The target is ribosomal RNA large subunit methyltransferase H from Eubacteriales.

Target sequence: MAVTLICVGKLKERFFTDAADEYLKRLRRLMPVTVIELPDEREPAAPSDALNDAVMRREGEKILQRIGAQDHVIAMCIDGKQVTSEGLAKKISSLFTEGKSNLTFIIGGSLGLHNSVIQRANERMSMSEMTFPHQLARVMLLEQLFRAAKINAGERYHK

Starting minibinder: GKIKVIISPKGKRKVKVSPRGEDIPLIAEPNGAIVVTFYEENITMDDIKIEMEPDIEVIIIDEDGKEKRIKKHHN

Predicted structure:
Amino acid sequence: MAVTLICVGKLKERFFTDAADEYLKRLRRLMPVTVIELPDEREPAAPSDALNDAVMRREGEKILQRIGAQDHVIAMCIDGKQVTSEGLAKKISSLFTEGKSNLTFIIGGSLGLHNSVIQRANERMSMSEMTFPHQLARVMLLEQLFRAAKINAGERYHK
Amino acid sequence: GKIKVIISPKGKRKVKVSPRGEDIPLIAEPNGAIVVTFYEENITMDDIKIEMEPDIEVIIIDEDGKEKRIKKHHN
């Protein structure tokens, strides 16, 4: 099973880049993750709901172009189903056992994911009811993917 | 290793990136580069295959910072 992370926007701080790179390096032996970083859309100077929706829609179109019809897609969003670290590990293991070819996680840009992406997703997942910047959310998800990989391998890390 | 593929088109273009025979089809637009990063044991630049339309620049960067530049010009 191939695992892909689709992100919108760049990591703009070295400490985010270094942290993300570290977890990706640790993952490559256990569960390799391909990262596709898409350019973000320019936010409106005078934002409104309609202008913000247009930004999110254009970002969503780029995301949807990358997703295959058979991909199992998990959209990361605050109103998604919250999971434990063990729950995430079990989800990944179950998808692997079911013979899914591709598992794709999606983190949207600063305005979040357009409904078109949500409608395509097989499920919505949340790491917290708290709100985090999307760059920090990327680092947190990569850490949780590494943690899930350690749980599934039976290796000591998660206590 | 780590292989980073930076895709910078001059217009809306189709690109296919293939690590070890698996295709990643992309539509790249001139408003910013798409960056695809592979983290796999024993992956090298030679494992990456690129199929692209004209007027695209692709830069492949390995873990050591070695770069390979691929351009396809409009005839």

All structures and outcomes here are computed predictions; none comes from a binding experiment.

## Mutant 1: position 39

Tyr39 to Trp, in the binder's fourth strand, is predicted to be tolerated. Either ring lies against the target's helical residues Asp21, Leu24, Lys25 and Arg28, so the larger one finds no new partner. The starting sequence remains the working design.

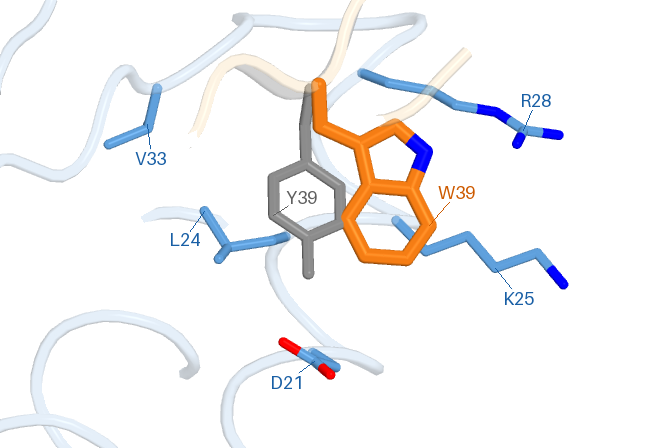
Tyr39 to Trp beside target Asp21, Leu24, Lys25 and Arg28, with the old side chain gray, the new one orange and target residues blue. Each close-up shows one of several predicted models, with close polar atoms joined by dashes; the description keeps to bonds found in a majority of the models.

## Mutant 2: position 36

Val36 to Ile makes no clear difference in silico and is not kept. Both side chains are β-branched, which suits a strand, and both rest against target Ile36.

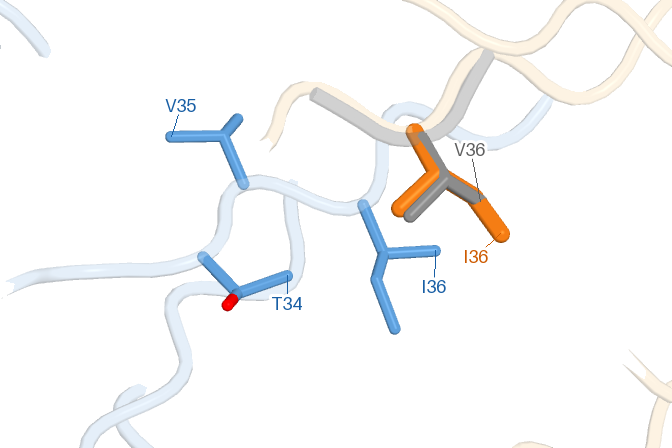
Val36 to Ile near target Thr34, Val35 and Ile36.

## Mutant 3: position 33

With Ala33 to Pro, the modelled interface improves. This loop position only grazes target Glu37 and Pro39, before and after. Elsewhere, binder Gly1 gains a backbone hydrogen bond to target Arg28, while binder Tyr39 loses its packing against target Asp21. Proline may help by stiffening the loop before the fourth strand. Pro33 joins the working design.

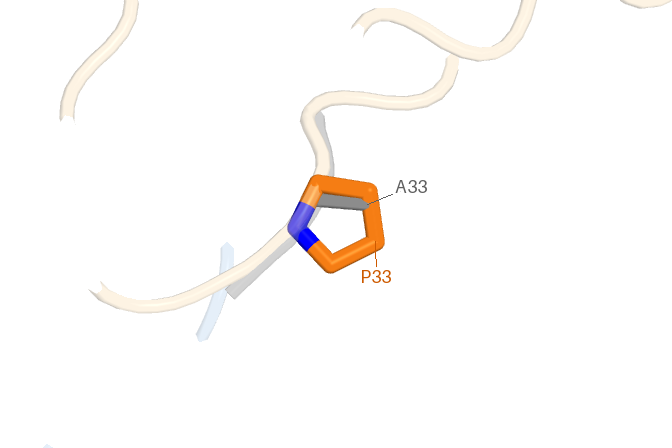
Ala33 to Pro, with no target residue near enough to draw.

## Mutant 4: positions 27 and 35

Ile27 to Trp with Val35 to Asn is predicted to be damaging. Trp27 still contacts target Gln65, and Asn35 keeps the backbone pairing with target Glu37 while adding a hydrogen bond to it. These contacts do not explain the decline, though asparagine's low strand propensity may contribute.

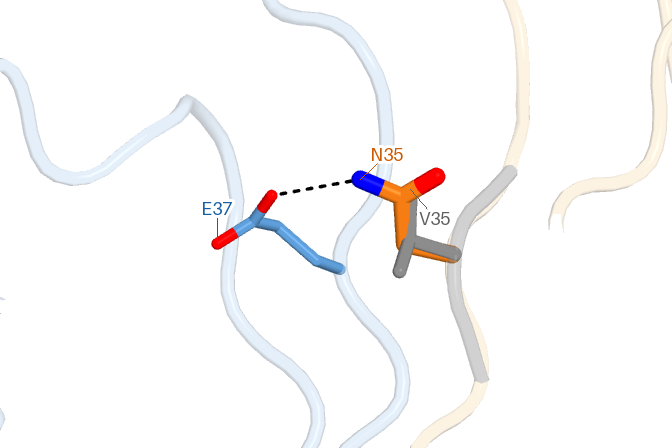
Val35 to Asn opposite target Glu37.

## Mutant 5: positions 33 and 39

Pro33 to Ile with Tyr39 to Trp underperforms in silico. Ile33 stays marginal to the interface. Trp39 lies against the target helix, including Arg28, but lacks the hydrogen bond that Tyr39 now makes to target Asp21. Binder Gly1 and Glu63 lose their links to target Arg28, as does binder Asn31 to target Glu41. Either change could be responsible.

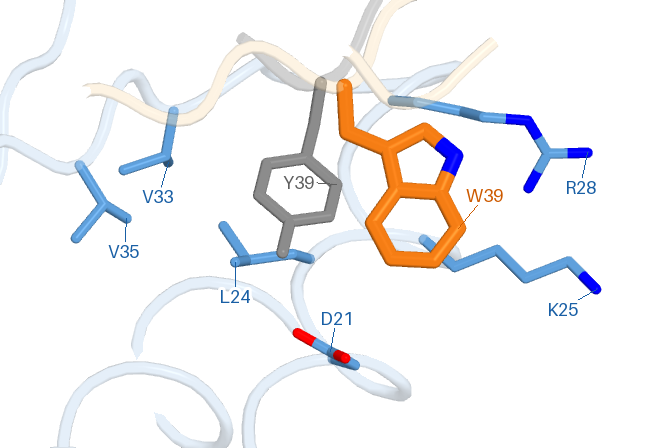
Tyr39 to Trp among target Asp21, Leu24, Lys25 and Arg28.

## Mutant 6: positions 32 and 34

Gly32 to Ser and Ile34 to Val are predicted to be tolerated together, and neither is kept. Ser32 moves into contact with target Pro39, and Val34 still reaches target Leu38. Binder Tyr39 gains contact with target Val35, but binder Asn31 loses hydrogen bonds to target Glu41 and Lys62, so gains and losses may cancel.

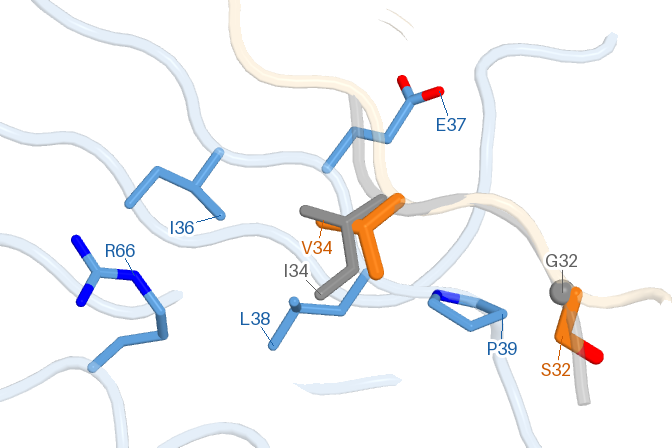
Gly32 to Ser and Ile34 to Val near target Leu38, Pro39 and Arg66.

## Mutant 7: position 39

The Tyr39 to Phe mutant is predicted to bind more weakly. The ring stays against the helix, but without the hydroxyl the hydrogen bond to target Asp21 disappears, and binder Gly1 also releases target Arg28. The hydroxyl probably matters in this working design; Trp is tolerated in the starting one, where that bond is absent.

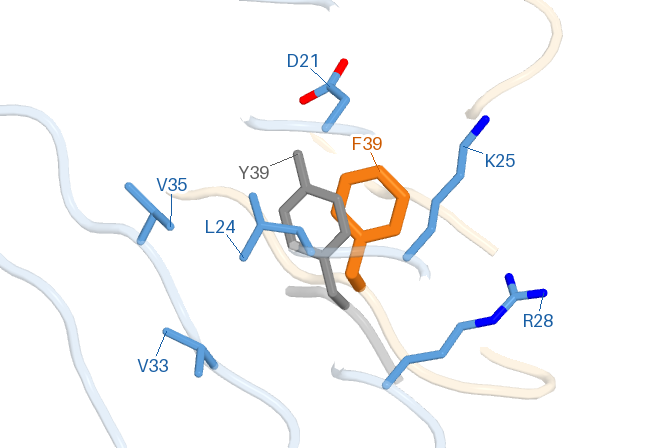
Tyr39 to Phe against target Asp21, Leu24 and Lys25.

## Mutant 8: position 37

Thr37 to Asp is expected to reduce affinity. Backbone pairing with target Val35 survives, but the bond from binder Gly1 to target Arg28 does not. Aspartate favors strands much less than threonine and may unsettle this one.

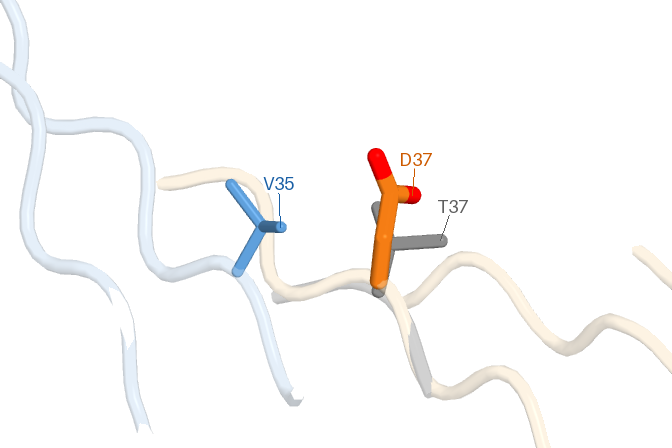
Thr37 to Asp across from target Val35.

## Mutant 9: position 41

The modelled interface deteriorates with Glu41 to Asp. This binder loop residue trades contact with target Arg29 for packing and a salt bridge with target Arg28. Meanwhile, binder Gly1 and Tyr39 lose their hydrogen bonds to target Arg28 and Asp21, respectively. The new bridge may cost more than it supplies.

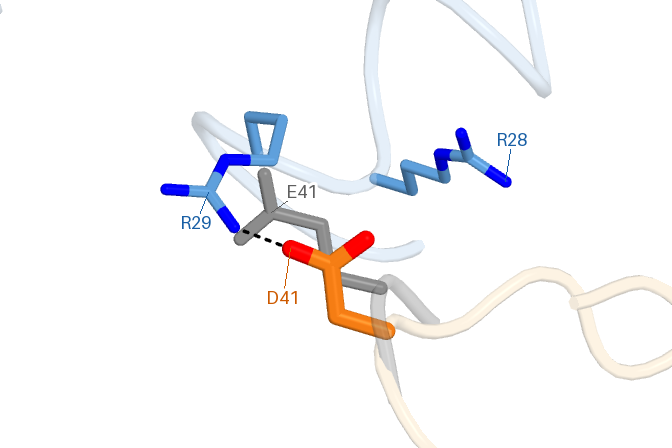
Glu41 to Asp beside target Arg28 and Arg29.

## Mutant 10: positions 31 and 41

Asn31 to Met with Glu41 to Met is predicted to be damaging. Met41 lies along target Arg28 as well as Arg29, but Met31 only skims target Asp40, giving up hydrogen bonds to target Glu41 and Lys62. Nonpolar side chains may be a poor match for these charged surroundings.

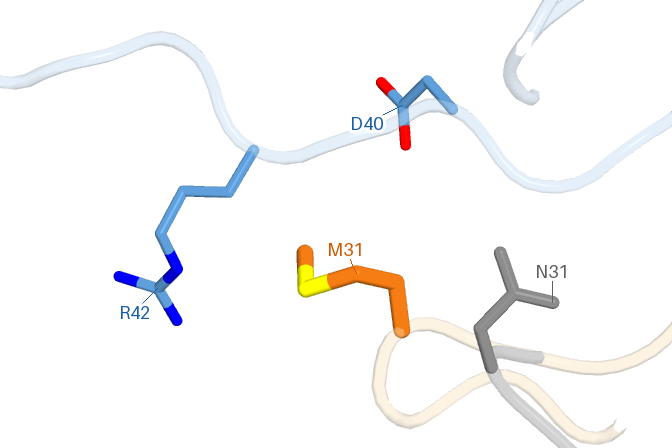
Asn31 to Met near target Asp40 and Arg42, with the old binder overlaid on the new pose.

## Mutant 11: positions 25 and 56

Pro25 to Asp with Ile56 to Thr is expected to enhance affinity. In the third strand, Pro25 has only glancing contact with target Gln65 and Arg66, whereas Asp25 makes a backbone hydrogen bond to Arg66. Binder Glu29 settles against target Lys62 as binder Ile27 eases off target Gln65. Position 56 has no lasting target contact either way, so Asp25 is the likelier contributor, though it is not tested alone. Both are carried forward.

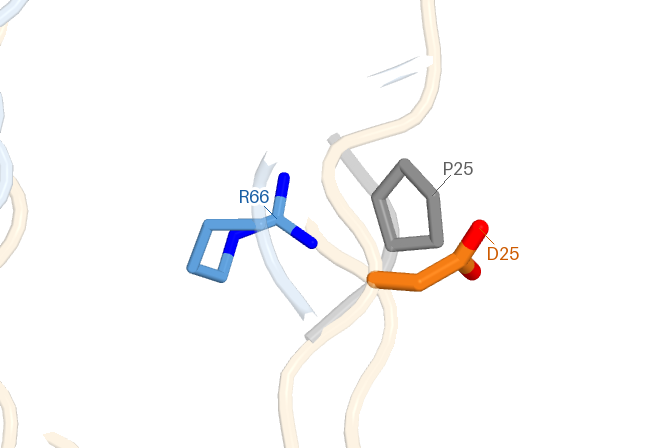
Pro25 to Asp next to target Arg66.

## Mutant 12: positions 27 and 31

Ile27 to His with Asn31 to His underperforms the new working design in silico. Both positions remain peripheral, the first near target Gln65 and the second near target Pro39 and Glu41. The contacts offer no clear explanation.

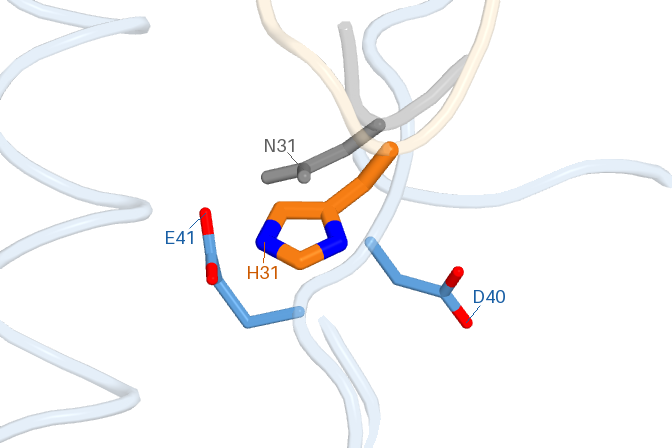
Asn31 to His near target Asp40 and Glu41.

## Mutant 13: positions 29 and 41

With Glu29 to Ile and Glu41 to Arg, the modelled interface deteriorates sharply. The two loop positions lose close contact with target Lys62 and Arg29, respectively. Both partners are basic, so removing acids and adding a positive charge plausibly works against them. Binder Gly1, Tyr39 and Glu40 also disengage from target Arg28, Val33 and Pro32, in that order.

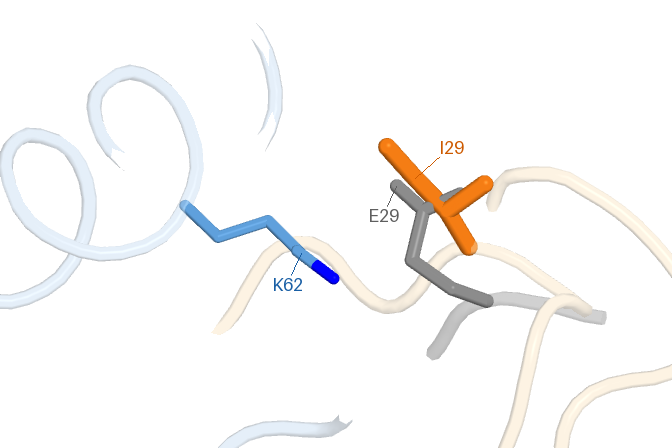
Glu29 to Ile beside target Lys62.

## Mutant 14: positions 38 and 40

Phe38 to Met with Glu40 to Ala is predicted to be highly damaging. Met38 still meets target Thr34, but without a flat ring, and the short Ala40 hardly reaches target Pro32. Binder Glu29 loses its contact with target Lys62, and binder Glu63 its salt bridge with target Lys25. The two changes' effects cannot be separated.

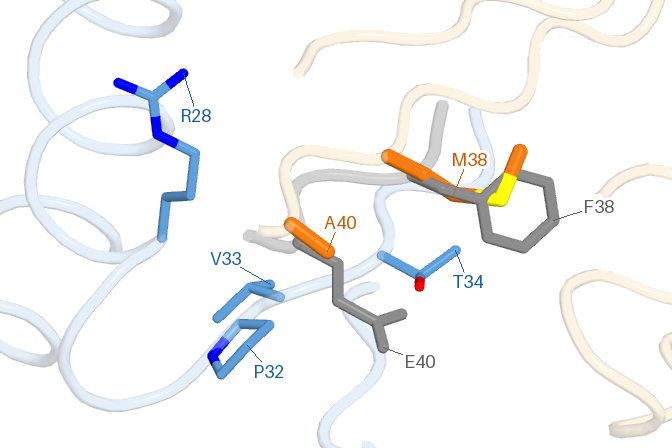
Phe38 to Met and Glu40 to Ala near target Arg28, Pro32 and Thr34.

## Mutant 15: position 36

Val36 to Tyr is expected to reduce affinity greatly. Contact with target Ile36 persists, but binder Tyr39 loses its backbone pairing with target Val33, and binder Gly1 and Glu40 part from target Arg28 and Pro32. Since Ile is tolerated here, the much bulkier ring may be prying the paired strands apart.

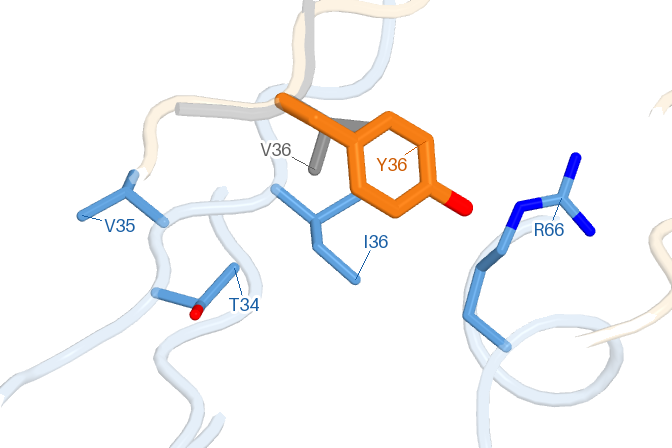
Val36 to Tyr among target Thr34, Ile36 and Arg66.

## Mutant 16: positions 2 and 26

The mutant combining Lys2 to Gln and Leu26 to Ala is predicted to bind more weakly. Neutral Gln2 cannot keep the salt bridge to target Asp21, and little Ala26 gives up most of the contact with target Arg66. Binder Tyr39 also loses its hydrogen bond to Asp21, and both it and binder Glu63 let go of target Lys25.

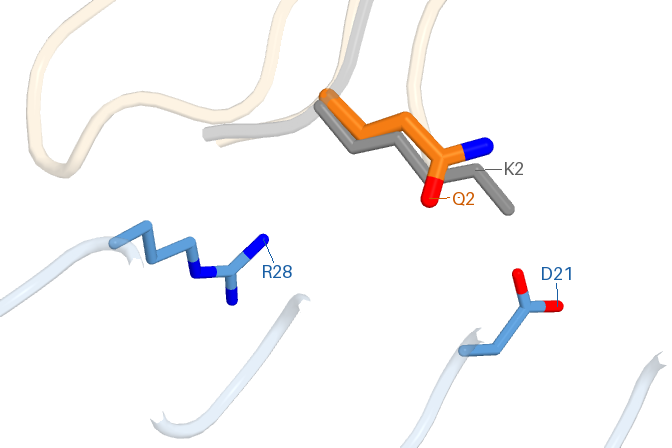
Lys2 to Gln near target Asp21 and Arg28.

## Mutant 17: positions 22 and 29

Glu22 to Lys with Glu29 to Asp is predicted to be advantageous. Glu22 merely brushes target Asn102, whereas Lys22 hydrogen-bonds to target Thr4. Asp29 stays against target Lys62, adds a salt bridge to it and contacts target Pro39, suggesting that the shorter acid is better placed. Either loop change could account for the gain, and both enter the working design.

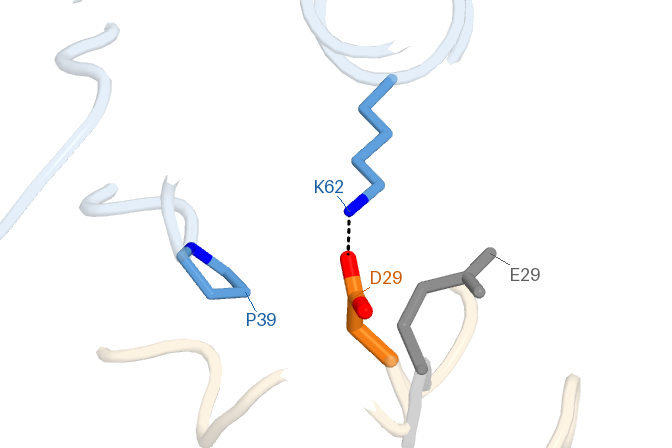
Glu29 to Asp with target Pro39 and Lys62.

## Mutant 18: positions 29 and 41

Asp29 to Glu with Glu41 to Asp underperforms by a wide margin in silico. Glu29 loses the salt bridge to target Lys62 and the contact with target Pro39, while Asp41 scarcely reaches target Arg29. Charge is unchanged, which points to side-chain length at one or both sites.

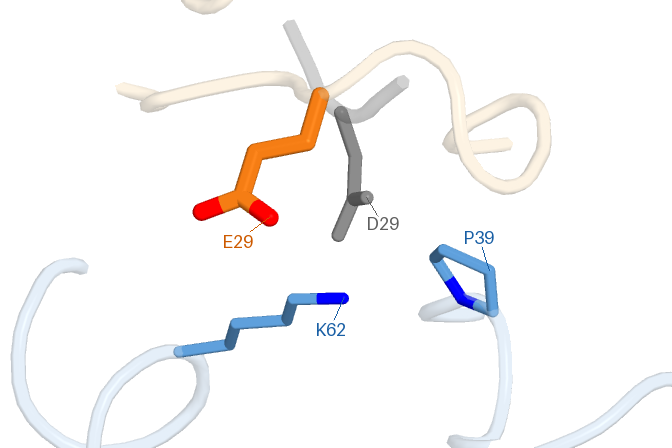
Asp29 to Glu with target Pro39 and Lys62.

## Mutant 19: position 1

The Gly1 to Tyr mutant is predicted to bind far more weakly. The backbone hydrogen bond to target Arg28 vanishes, and Tyr1 finds no stable target partner. Binder Glu63 loses its salt bridges to target Lys25 and Arg28, and binder Tyr39 unpairs from target Val33. There may be no room for a ring at this terminus.

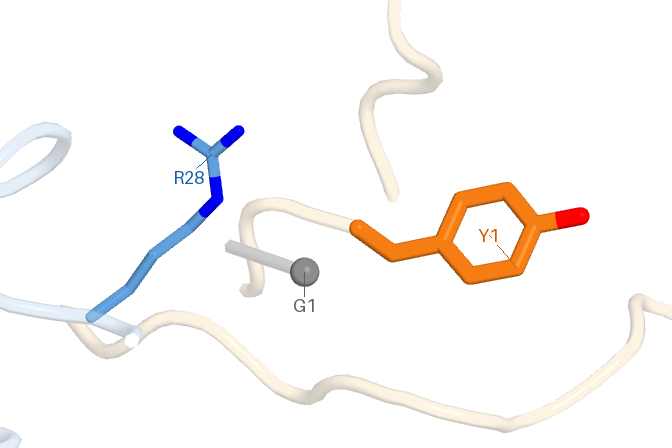
Gly1 to Tyr near target Arg28.

## What this target wants

The best design is mutant 17, which far outperforms the start in silico. It carries Glu22 to Lys, Pro25 to Asp, Glu29 to Asp, Ala33 to Pro and Ile56 to Thr.

Final sequence: GKIKVIISPKGKRKVKVSPRGKDIDLIADPNGPIVVTFYEENITMDDIKIEMEPDTEVIIIDEDGKEKRIKKHHN

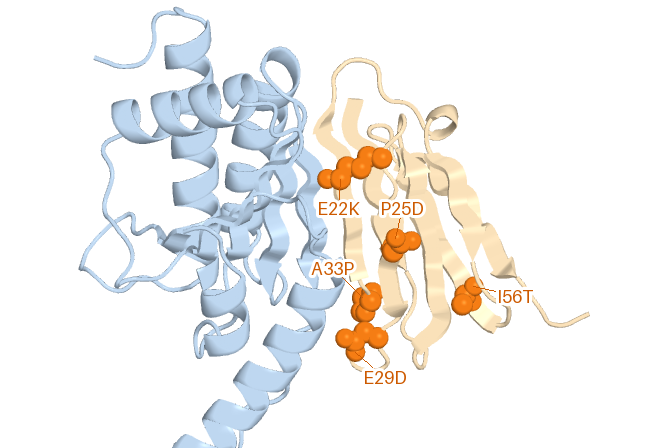
The final complex, with the target pale blue, the binder pale orange and side chains that differ from the start as orange spheres.

The predictions favor a binder strand paired with the target's own, joining the backbones of binder Val35, Thr37 and Tyr39 to target Glu37, Val35 and Val33. Along that binder strand, they favor compact aliphatic residues at 34 and 36, strand formers at 35 and 37, the Phe38 and Glu40 pair, and tyrosine at 39 to reach target Asp21. Proline suits the preceding loop at 33.

Around this core, the modelled preference is for complementary charges of the right length: binder Lys2 at target Asp21, binder Asp29 at target Lys62, binder Glu41 at target Arg29, and binder Glu63 at target Lys25 and Arg28. Binder Gly1 and Lys22 add hydrogen bonds to target Arg28 and Thr4.

The predictions disfavor bulky rings at binder positions 1 and 36, aspartate at 37 or 41, and mutants that swap the loop acids at 29 and 41 for nonpolar or basic residues. A new local contact is best weighed against the whole interface, since many damaging changes also break bonds elsewhere.